Engineer: The target is a cation:proton antiporter regulatory subunit from Bacillota: IASYKSTLYNVRDTKSKLENEILDTINKILDYSNRLEIINPLVPVQFTINSNCKYIGQTAAQTKFWQNTGATIVAIKRGEELIISPGPYIEFLEGDILLVVGDQHIYNSIPMFLYENEK

The starting design is a 66-residue minibinder: SEEELRRLQNMAINLQFIIDFFKREAAKLPKDDEDAKKIRANIKRLEQLLERLRSLIEEMKALIAQ

Predicted structure:
């Protein structure tokens, strides 16, 4: 029982360290890609899910986020939580900050996708 | 604890997707460029981190099974 709690603690500690190393490594890839004049699709961009977003409560898969924007979601910042590599099945919630990568067109395509429609 | 396992599994699946995306884009880069070499090296590190994540997943599965 004490061994179980100790092992569980080690698993959680290892998870946290892996998350940091993964994010750091992704950031290095993005930094080096910025030095190349071949900037897209590795340029990181942040977008906030506002109350205007018509897709709140839907997932990236349900909205066909990748197909409609050309962007891949690397992480979601939700309050104090950082959800690294969230995949297509996490729902968009108001206040989420999407960290995405894609070509330069995502500067236009993501706002159009998220906010194009009238209220 | 099972929720934690599901989160780890999802993280691994998505990291593989990100790695595949980076590898596809890195293949378009100049072979001799120093920054391109560093990009490829860090993609390799992501693959190593994914393997560590998969090992952690197996450790978590074993913990749940006891």
């Amino acid at each position: 029982i004490a061994s179980y709690k100790s092992t569980l603690y080690n698993v959680r500690d290892t998870k946290s360290k892996l998350e940091n190393e993964i994010l750091d490594t992704i950031n290095k890839i993005l930094d080096y890609s910025n030095r190349l004049e071949i900037i897209n699709p590795l340029v990181p961009v942040q977008f906030t899910i506002n109350s205007n977003c018509k897709y709140i409560g839907q997932t990236a898969a349900q909205t066909k986020f990748w197909q409609n924007t050309g962007a891949t979601i690397v992480a979601i910042k939700r309050g104090e939580e950082l959800i690294i590599s969230p995949g297509p099945y996490i729902e968009f919630l108001e206040g989420d900050i999407l960290l995405v990568v894609g070509d330069q067109h995502i500067y236009n395509s993501i706002p159009m996708f998220l906010y194009e429609n009238e209220k | 604890s099972e929720e934690e396992l599901r989160r780890l599994q999802n993280m691994a699946i998505n990291l593989q997707f990100i790695i595949d995306f980076f590898k596809r884009e890195a293949a378009k880069l100049p072979k001799d460029d120093e920054d391109a070499k560093k990009i490829r090296a860090n993609i390799k590190r992501l693959e190593q981190l994914l393997e560590r994540l998969r090992s952690l997943i197996e450790e978590m599965k074993a913990l749940i099974a006891q």

Where do they meet?

Analyst: The binder's two helices lie along a target helix bearing nonpolar Leu8, Leu18, Ile22, Ile26 and Ile29 among charged neighbours. The binder's first helix also reaches target Leu42, Val101 and the loop from Ser85 to Ile90. All structures and outcomes here are computed, with none measured in an assay.

Engineer: The first variant pairs F17R with I39V. Binder Phe17 grazes target Thr72, while Ile39, in the second helix, rests against target Tyr32 and Ser33. Is binding better or worse?

Analyst: Neither; predicted binding is about equal. Both new residues keep the same partners, suggesting these positions have some latitude. The starting design remains the running best.

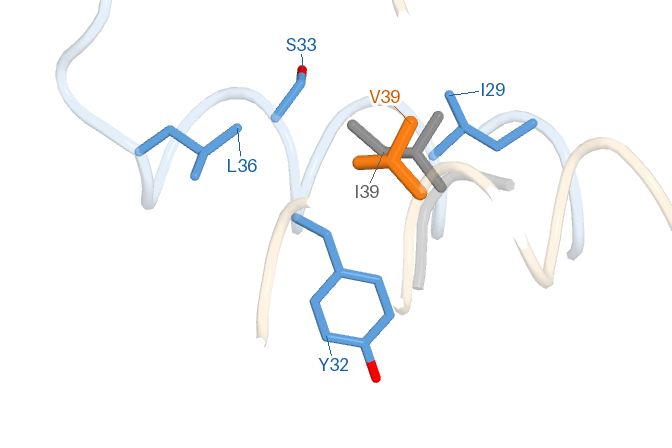
I39V is shown with the old side chain gray, the new one orange, and target Ile29, Tyr32, Ser33 and Leu36 blue. Throughout, dashed lines are the polar contacts of just the one model drawn; the description keeps to bonds found in a majority of the models.

Engineer: Binder Glu4, early in the first helix, forms a salt bridge with target Arg12. True or false: E4M weakens binding.

Analyst: False; predicted binding barely shifts. Methionine lies against target Arg12 and Lys15, perhaps making up for the lost charge pair through contact with their hydrocarbon stems. It is not kept.

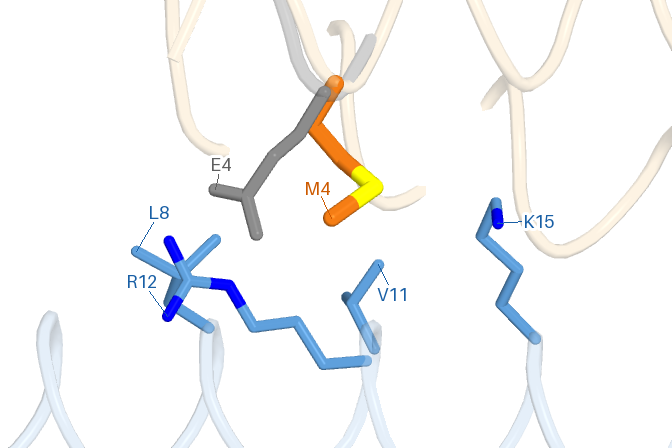
E4M is shown near target Arg12 and Lys15.

Engineer: Binder Lys44, in the second helix, has no lasting contact with the target. Does K44R impair binding?

Analyst: No, modelled binding is left intact. Arginine keeps the charge and finds no regular partner either, so the running best stands.

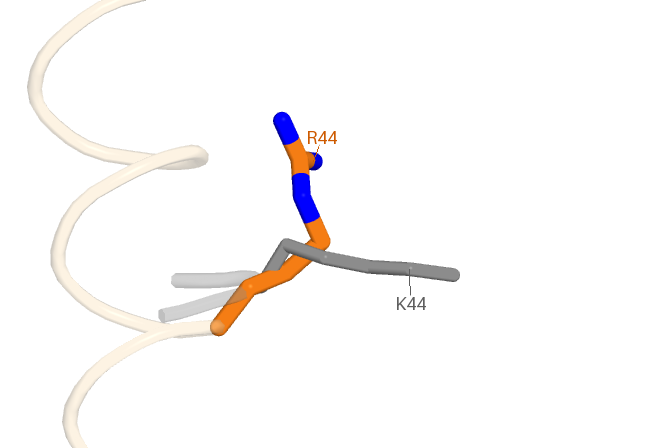
K44R is shown with no target residue close enough to draw.

Engineer: Binder Leu15 touches target Ile22, and binder Arg52 meets target Leu18 and pairs with Glu21. Does L15D with R52F undermine what the running best does well?

Analyst: Yes, it undermines predicted binding, and the binder shifts position. The aspartate hydrogen-bonds to target Ser85, and the phenylalanine meets target Thr14. Putting charge on a nonpolar patch and removing a salt bridge could both contribute. Neither is kept.

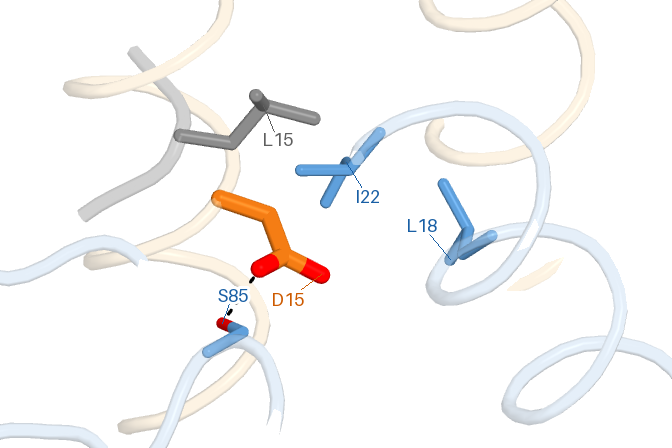
L15D is shown with target Leu18, Ile22 and Ser85.

Engineer: Binder Asn10, in the first helix, only brushes target Ser85. Does N10G compromise binding?

Analyst: No, it is a large predicted improvement and becomes the running best. Glycine sits lightly against target Ser85 through Pro88, although binder Asp35 loses its salt bridge to target Arg35. Glycine usually costs a helix stability, but dropping the side chain probably lets this loop fit more closely.

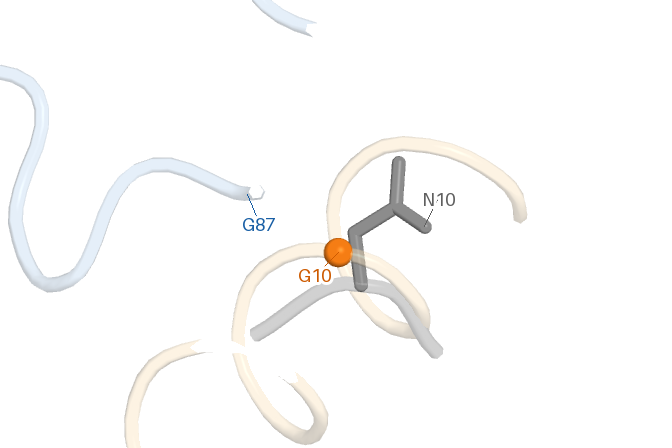
N10G is shown beside target Gly87.

Engineer: Binder Glu25 now touches target Leu42, and Leu29, in the binder's connecting loop, touches target Leu36. Does E25G with L29M make the binder stick better?

Analyst: Yes, predicted binding improves, and both join N10G in the running best. Glycine skims target Pro41 and Leu42, while methionine lies against those two and Leu36. Elsewhere, binder Arg6 gains target Tyr89, and binder Arg7 pairs with target Glu19, near Lys15. A flexible nonpolar chain may suit the Leu42 patch better than glutamate, but the replacements cannot be credited separately.

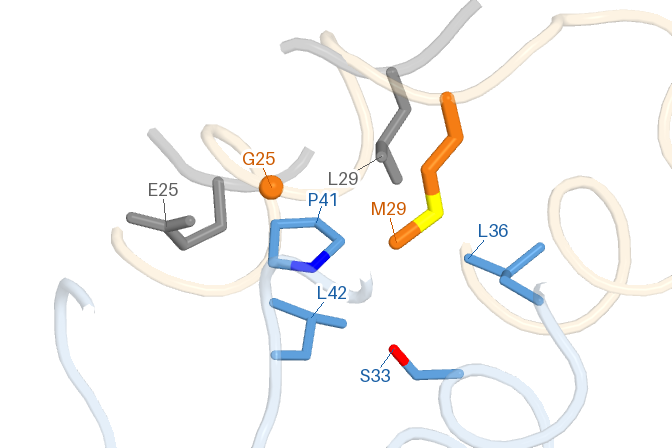
L29M and E25G are shown with target Leu36, Pro41 and Leu42.

Engineer: Binder Phe17 grazes target Thr72, and binder Leu49 meets target Glu21 and Ile22. Does F17R with L49I leave binding better or worse?

Analyst: Neither; it is computed to be about equal, so neither is adopted. Arginine reaches target Trp66 without evident benefit, and isoleucine keeps leucine's partners, probably because their size and chemistry are similar.

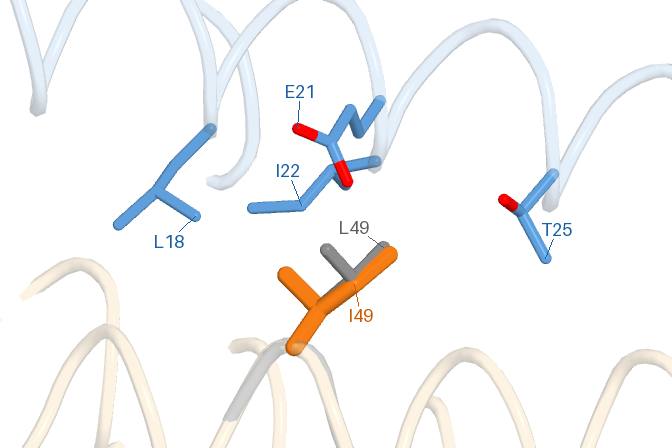
L49I is shown with target Leu18, Glu21, Ile22 and Thr25.

Engineer: In the second helix, binder Leu53 touches target Leu18, and binder Leu56 touches target Val11, Thr14 and Lys15. True or false: L53F with L56I makes a weaker binder.

Analyst: True, it is predicted to be weaker and is dropped. Those contacts persist and isoleucine adds target Leu18, but binder Arg7 loses its salt bridge. The new shapes may fit less comfortably, though the local contacts do not explain the decline.

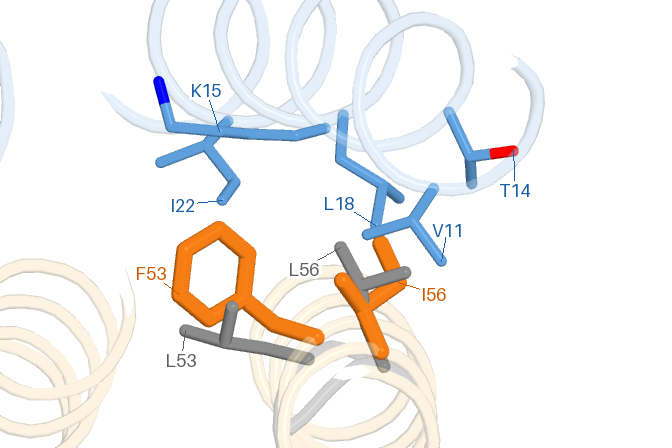
L56I and L53F are shown with target Val11, Thr14, Lys15 and Leu18.

Engineer: Binder Gly25 skims target Pro41 and Leu42, while binder Leu46 nestles among target Ile22, Thr25, Ile26 and Ile29. Does G25A with L46Y impair binding?

Analyst: Yes, predicted binding is severely impaired, and the running best stands. Alanine makes no consistent contact. Tyrosine keeps leucine's partners and hydrogen-bonds to the backbone of target Ile22 and Ile26, while binder Arg7 loses its salt bridge. A large ring with a polar tip may crowd this nonpolar site, though its effect is not isolated.

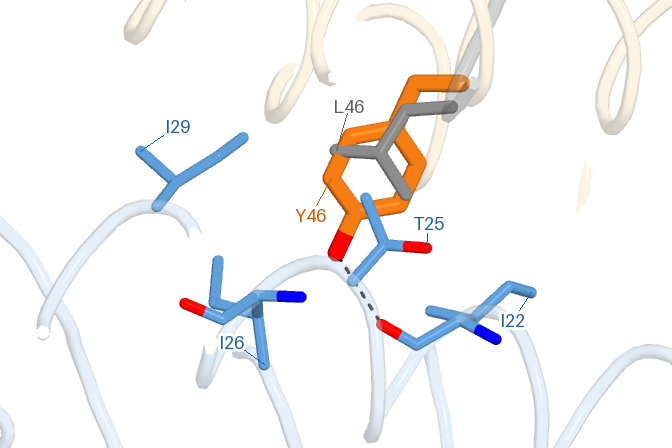
L46Y is shown with target Ile22, Thr25, Ile26 and Ile29.

Engineer: Binder Arg6 rests on target Tyr89, and binder Gly10 brushes the loop from target Ser85 to Tyr89. Does R6Y with G10L undermine the running best?

Analyst: Yes, it greatly undermines modelled binding and is discarded. Neither new residue holds a contact, and binder Arg7 parts from target Glu19 and Ile84. Leucine may push the loop away, but losing the contact with target Tyr89 could also matter.

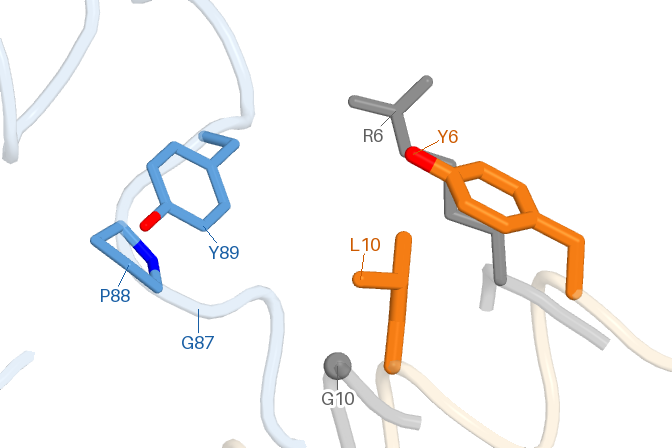
G10L and R6Y are shown with target Gly87, Pro88 and Tyr89.

Engineer: Binder Gly25 lies lightly by target Pro41 and Leu42, and binder Leu49 touches target Glu21 and Ile22. Does G25V with L49Y compromise binding?

Analyst: No, it roughly matches the running best in the predictions, without displacing it. Valine meets target Leu42, and tyrosine adds target Leu18 and a hydrogen bond to Thr25. Losses may offset this: binder Met29 leaves target Leu42, and binder Arg45 loses its salt bridge to target Glu21. Tolerance of valine here hints that L46Y, more than G25A, caused the earlier decline.

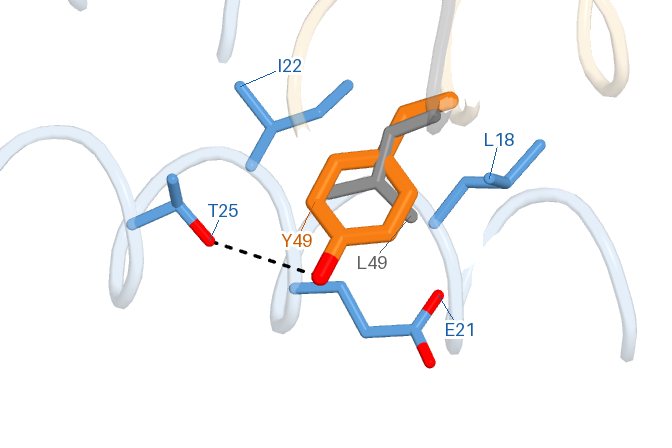
L49Y is shown with target Leu18, Glu21, Ile22 and Thr25.

Engineer: Binder Arg7 pairs with target Glu19 and hydrogen-bonds to the backbone of target Ile84, Ser85 and Pro86, but sits near the target's positive Lys15. Does R7E make the binder stick better?

Analyst: No, predicted binding is far worse. Glutamate pairs with target Lys15 but faces the like charge of Glu19. It also cannot donate hydrogen bonds as arginine does, which probably loosens the hold on the loop. Arginine stays.

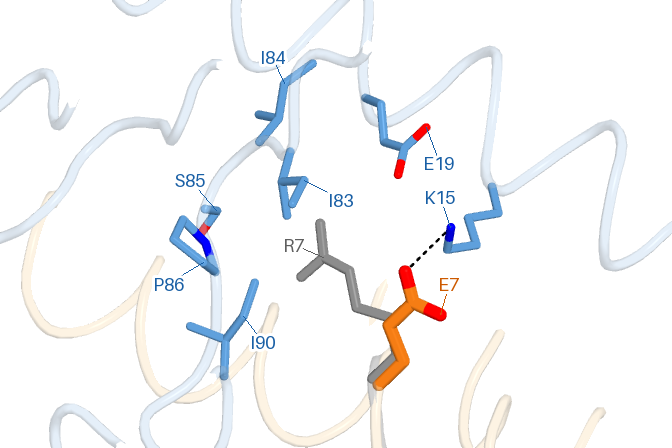
R7E is shown with target Lys15, Glu19, Ile84, Ser85 and Pro86.

Engineer: R7A trims that same arginine, with its salt bridge and backbone bonds, to a methyl group. Is binding better or worse than with the running best?

Analyst: Worse, by prediction, so it is not kept. Alanine has no stable target contact. Together, the two variants suggest that arginine's interactions help in themselves and that reversing the charge adds a further penalty.

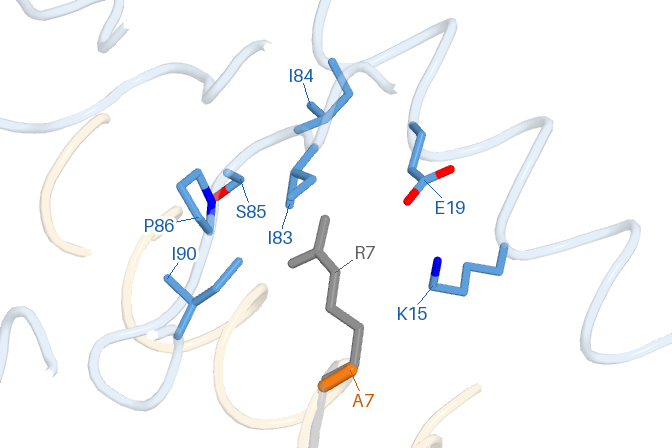
R7A is shown with target Lys15, Glu19, Ile84, Ser85 and Pro86.

Engineer: Binder Ile18, in the first helix, sits against target Ile26 and Val74. True or false: I18G weakens binding.

Analyst: True, it is predicted to become much weaker, and isoleucine stays. Glycine merely grazes target Thr72, and binder Arg7 loses its salt bridge. Removing the side chain probably leaves a cavity between the target's helix and strand, and may destabilize the binder's helix.

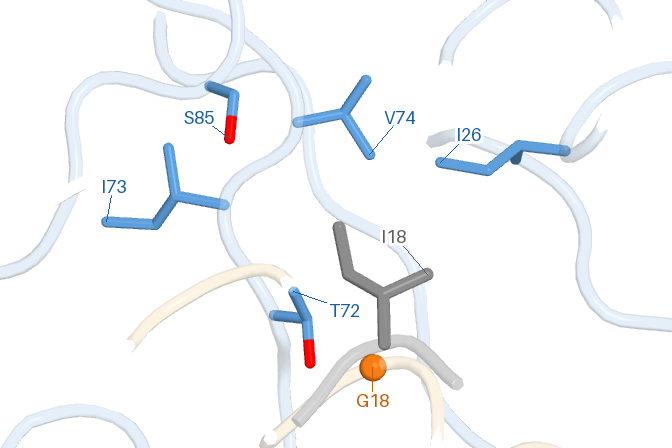
I18G is shown with target Ile26, Thr72 and Val74.

Engineer: Binder Leu63, near the end of the second helix, touches target Tyr4, Thr7 and Leu8. Does L63T impair binding?

Analyst: Yes, computed binding is impaired, so leucine stays. Threonine retains target Tyr4 and Thr7 but loses Leu8, and binder Arg7 again loses its salt bridge. A shorter, more polar residue probably covers this patch less well.

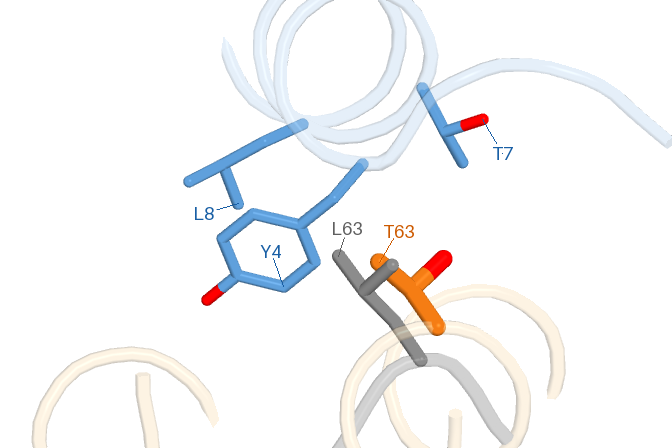
L63T is shown with target Tyr4, Thr7 and Leu8.

Engineer: Binder Met11 lies against target Glu19, and its backbone hydrogen-bonds to target Ser85. Binder Phe17 brushes target Thr72. Does M11T with F17Y undermine the running best?

Analyst: Yes, it undermines predicted binding and is set aside. Threonine adds a hydrogen bond to the backbone of target Ser85, but both it and binder Arg7 lose target Glu19. Tyrosine still only brushes target Thr72. Threonine's shorter reach and lower helix preference may be responsible, though the pair cannot be separated.

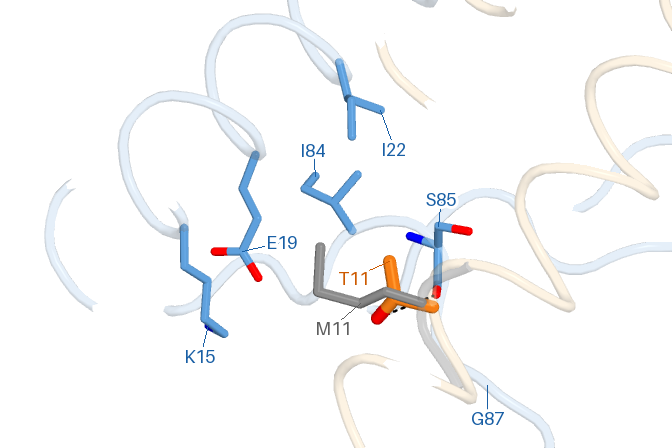
M11T is shown with target Lys15, Glu19, Ile22 and Ser85.

Engineer: Binder Gly10 lightly meets the stretch from target Ser85 to Tyr89. Does G10Y alone compromise binding?

Analyst: Yes, it heavily compromises predicted binding, and glycine stays. Tyrosine rests on target Pro88 and Tyr89, but binder Arg6 loses target Tyr89 and binder Arg7 loses target Glu19. Since glycine also outperforms asparagine and the variant containing leucine, bulk here probably holds helix and loop apart.

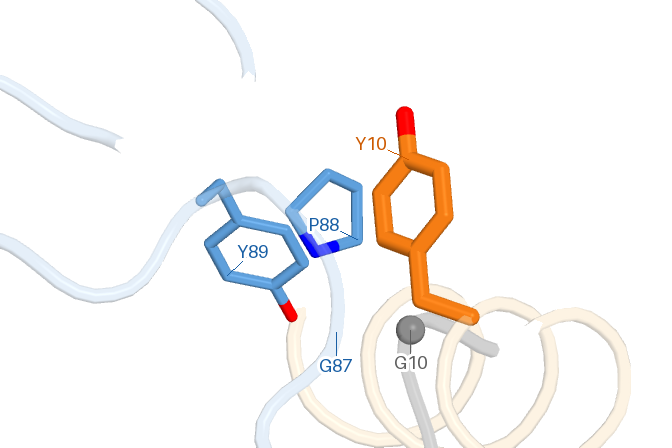
G10Y is shown with target Gly87, Pro88 and Tyr89.

Engineer: Binder Phe21, in the first helix, contacts target Leu42, Val101 and Gly102. Does F21Y make the binder stick better?

Analyst: No, binding is expected to worsen, so phenylalanine stays. Tyrosine keeps those partners and hydrogen-bonds to the backbone of target Pro41, while binder Arg7 loses target Glu19 and Ile84. The new bond may not repay the cost of stripping water from the hydroxyl and fitting it in.

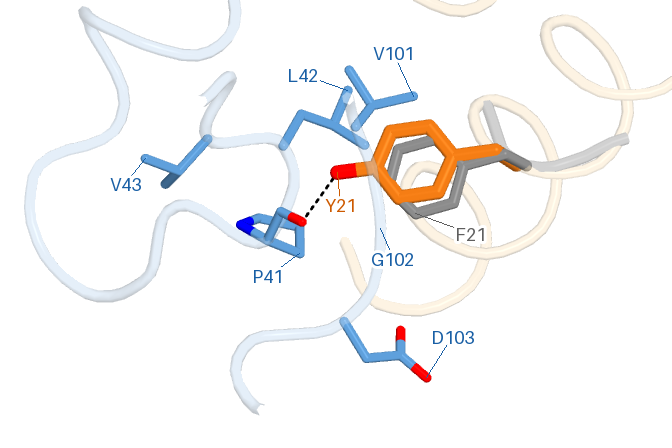
F21Y is shown with target Pro41, Leu42, Val101 and Gly102.

Engineer: Which design is best overall?

Analyst: The one carrying N10G, E25G and L29M. It is predicted to bind far better than the start, with a confidently modelled interface: SEEELRRLQGMAINLQFIIDFFKRGAAKMPKDDEDAKKIRANIKRLEQLLERLRSLIEEMKALIAQ

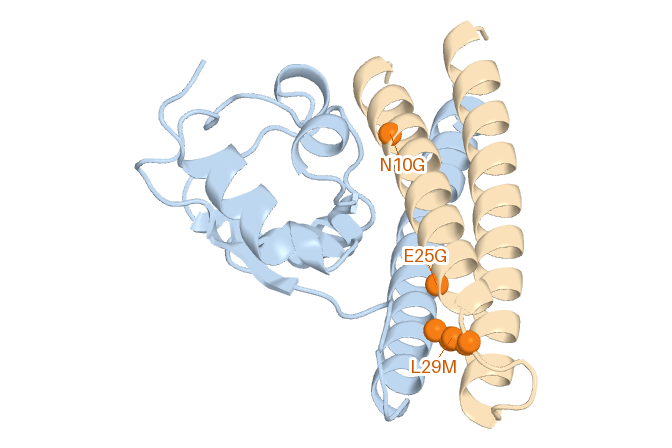
The whole final complex is shown with the target pale blue, the binder pale orange, and side chains that differ from the start as orange spheres.

Engineer: What does this target want from a binder?

Analyst: The predictions favor a close fit to the target's Ser85 to Tyr89 loop, with glycine at binder position 10 and arginine at 7 linking the loop's backbone to target Glu19. They also favor well-fitted nonpolar side chains at binder Ile18, Phe21 and Leu63. Paired replacements give less direct support to binder Met11, Leu15, Leu46, Leu53 and Leu56, and to Gly25 together with Met29 beside target Pro41 and Leu42. Binder positions 4, 17, 39, 44 and 49 appear more tolerant.

In the binder, the predictions argue against bulk at 10, negative charge at 7, an emptied position 18 and added polarity at the nonpolar contacts. An extra hydrogen bond does not ensure better predicted binding, especially when existing interactions elsewhere are lost.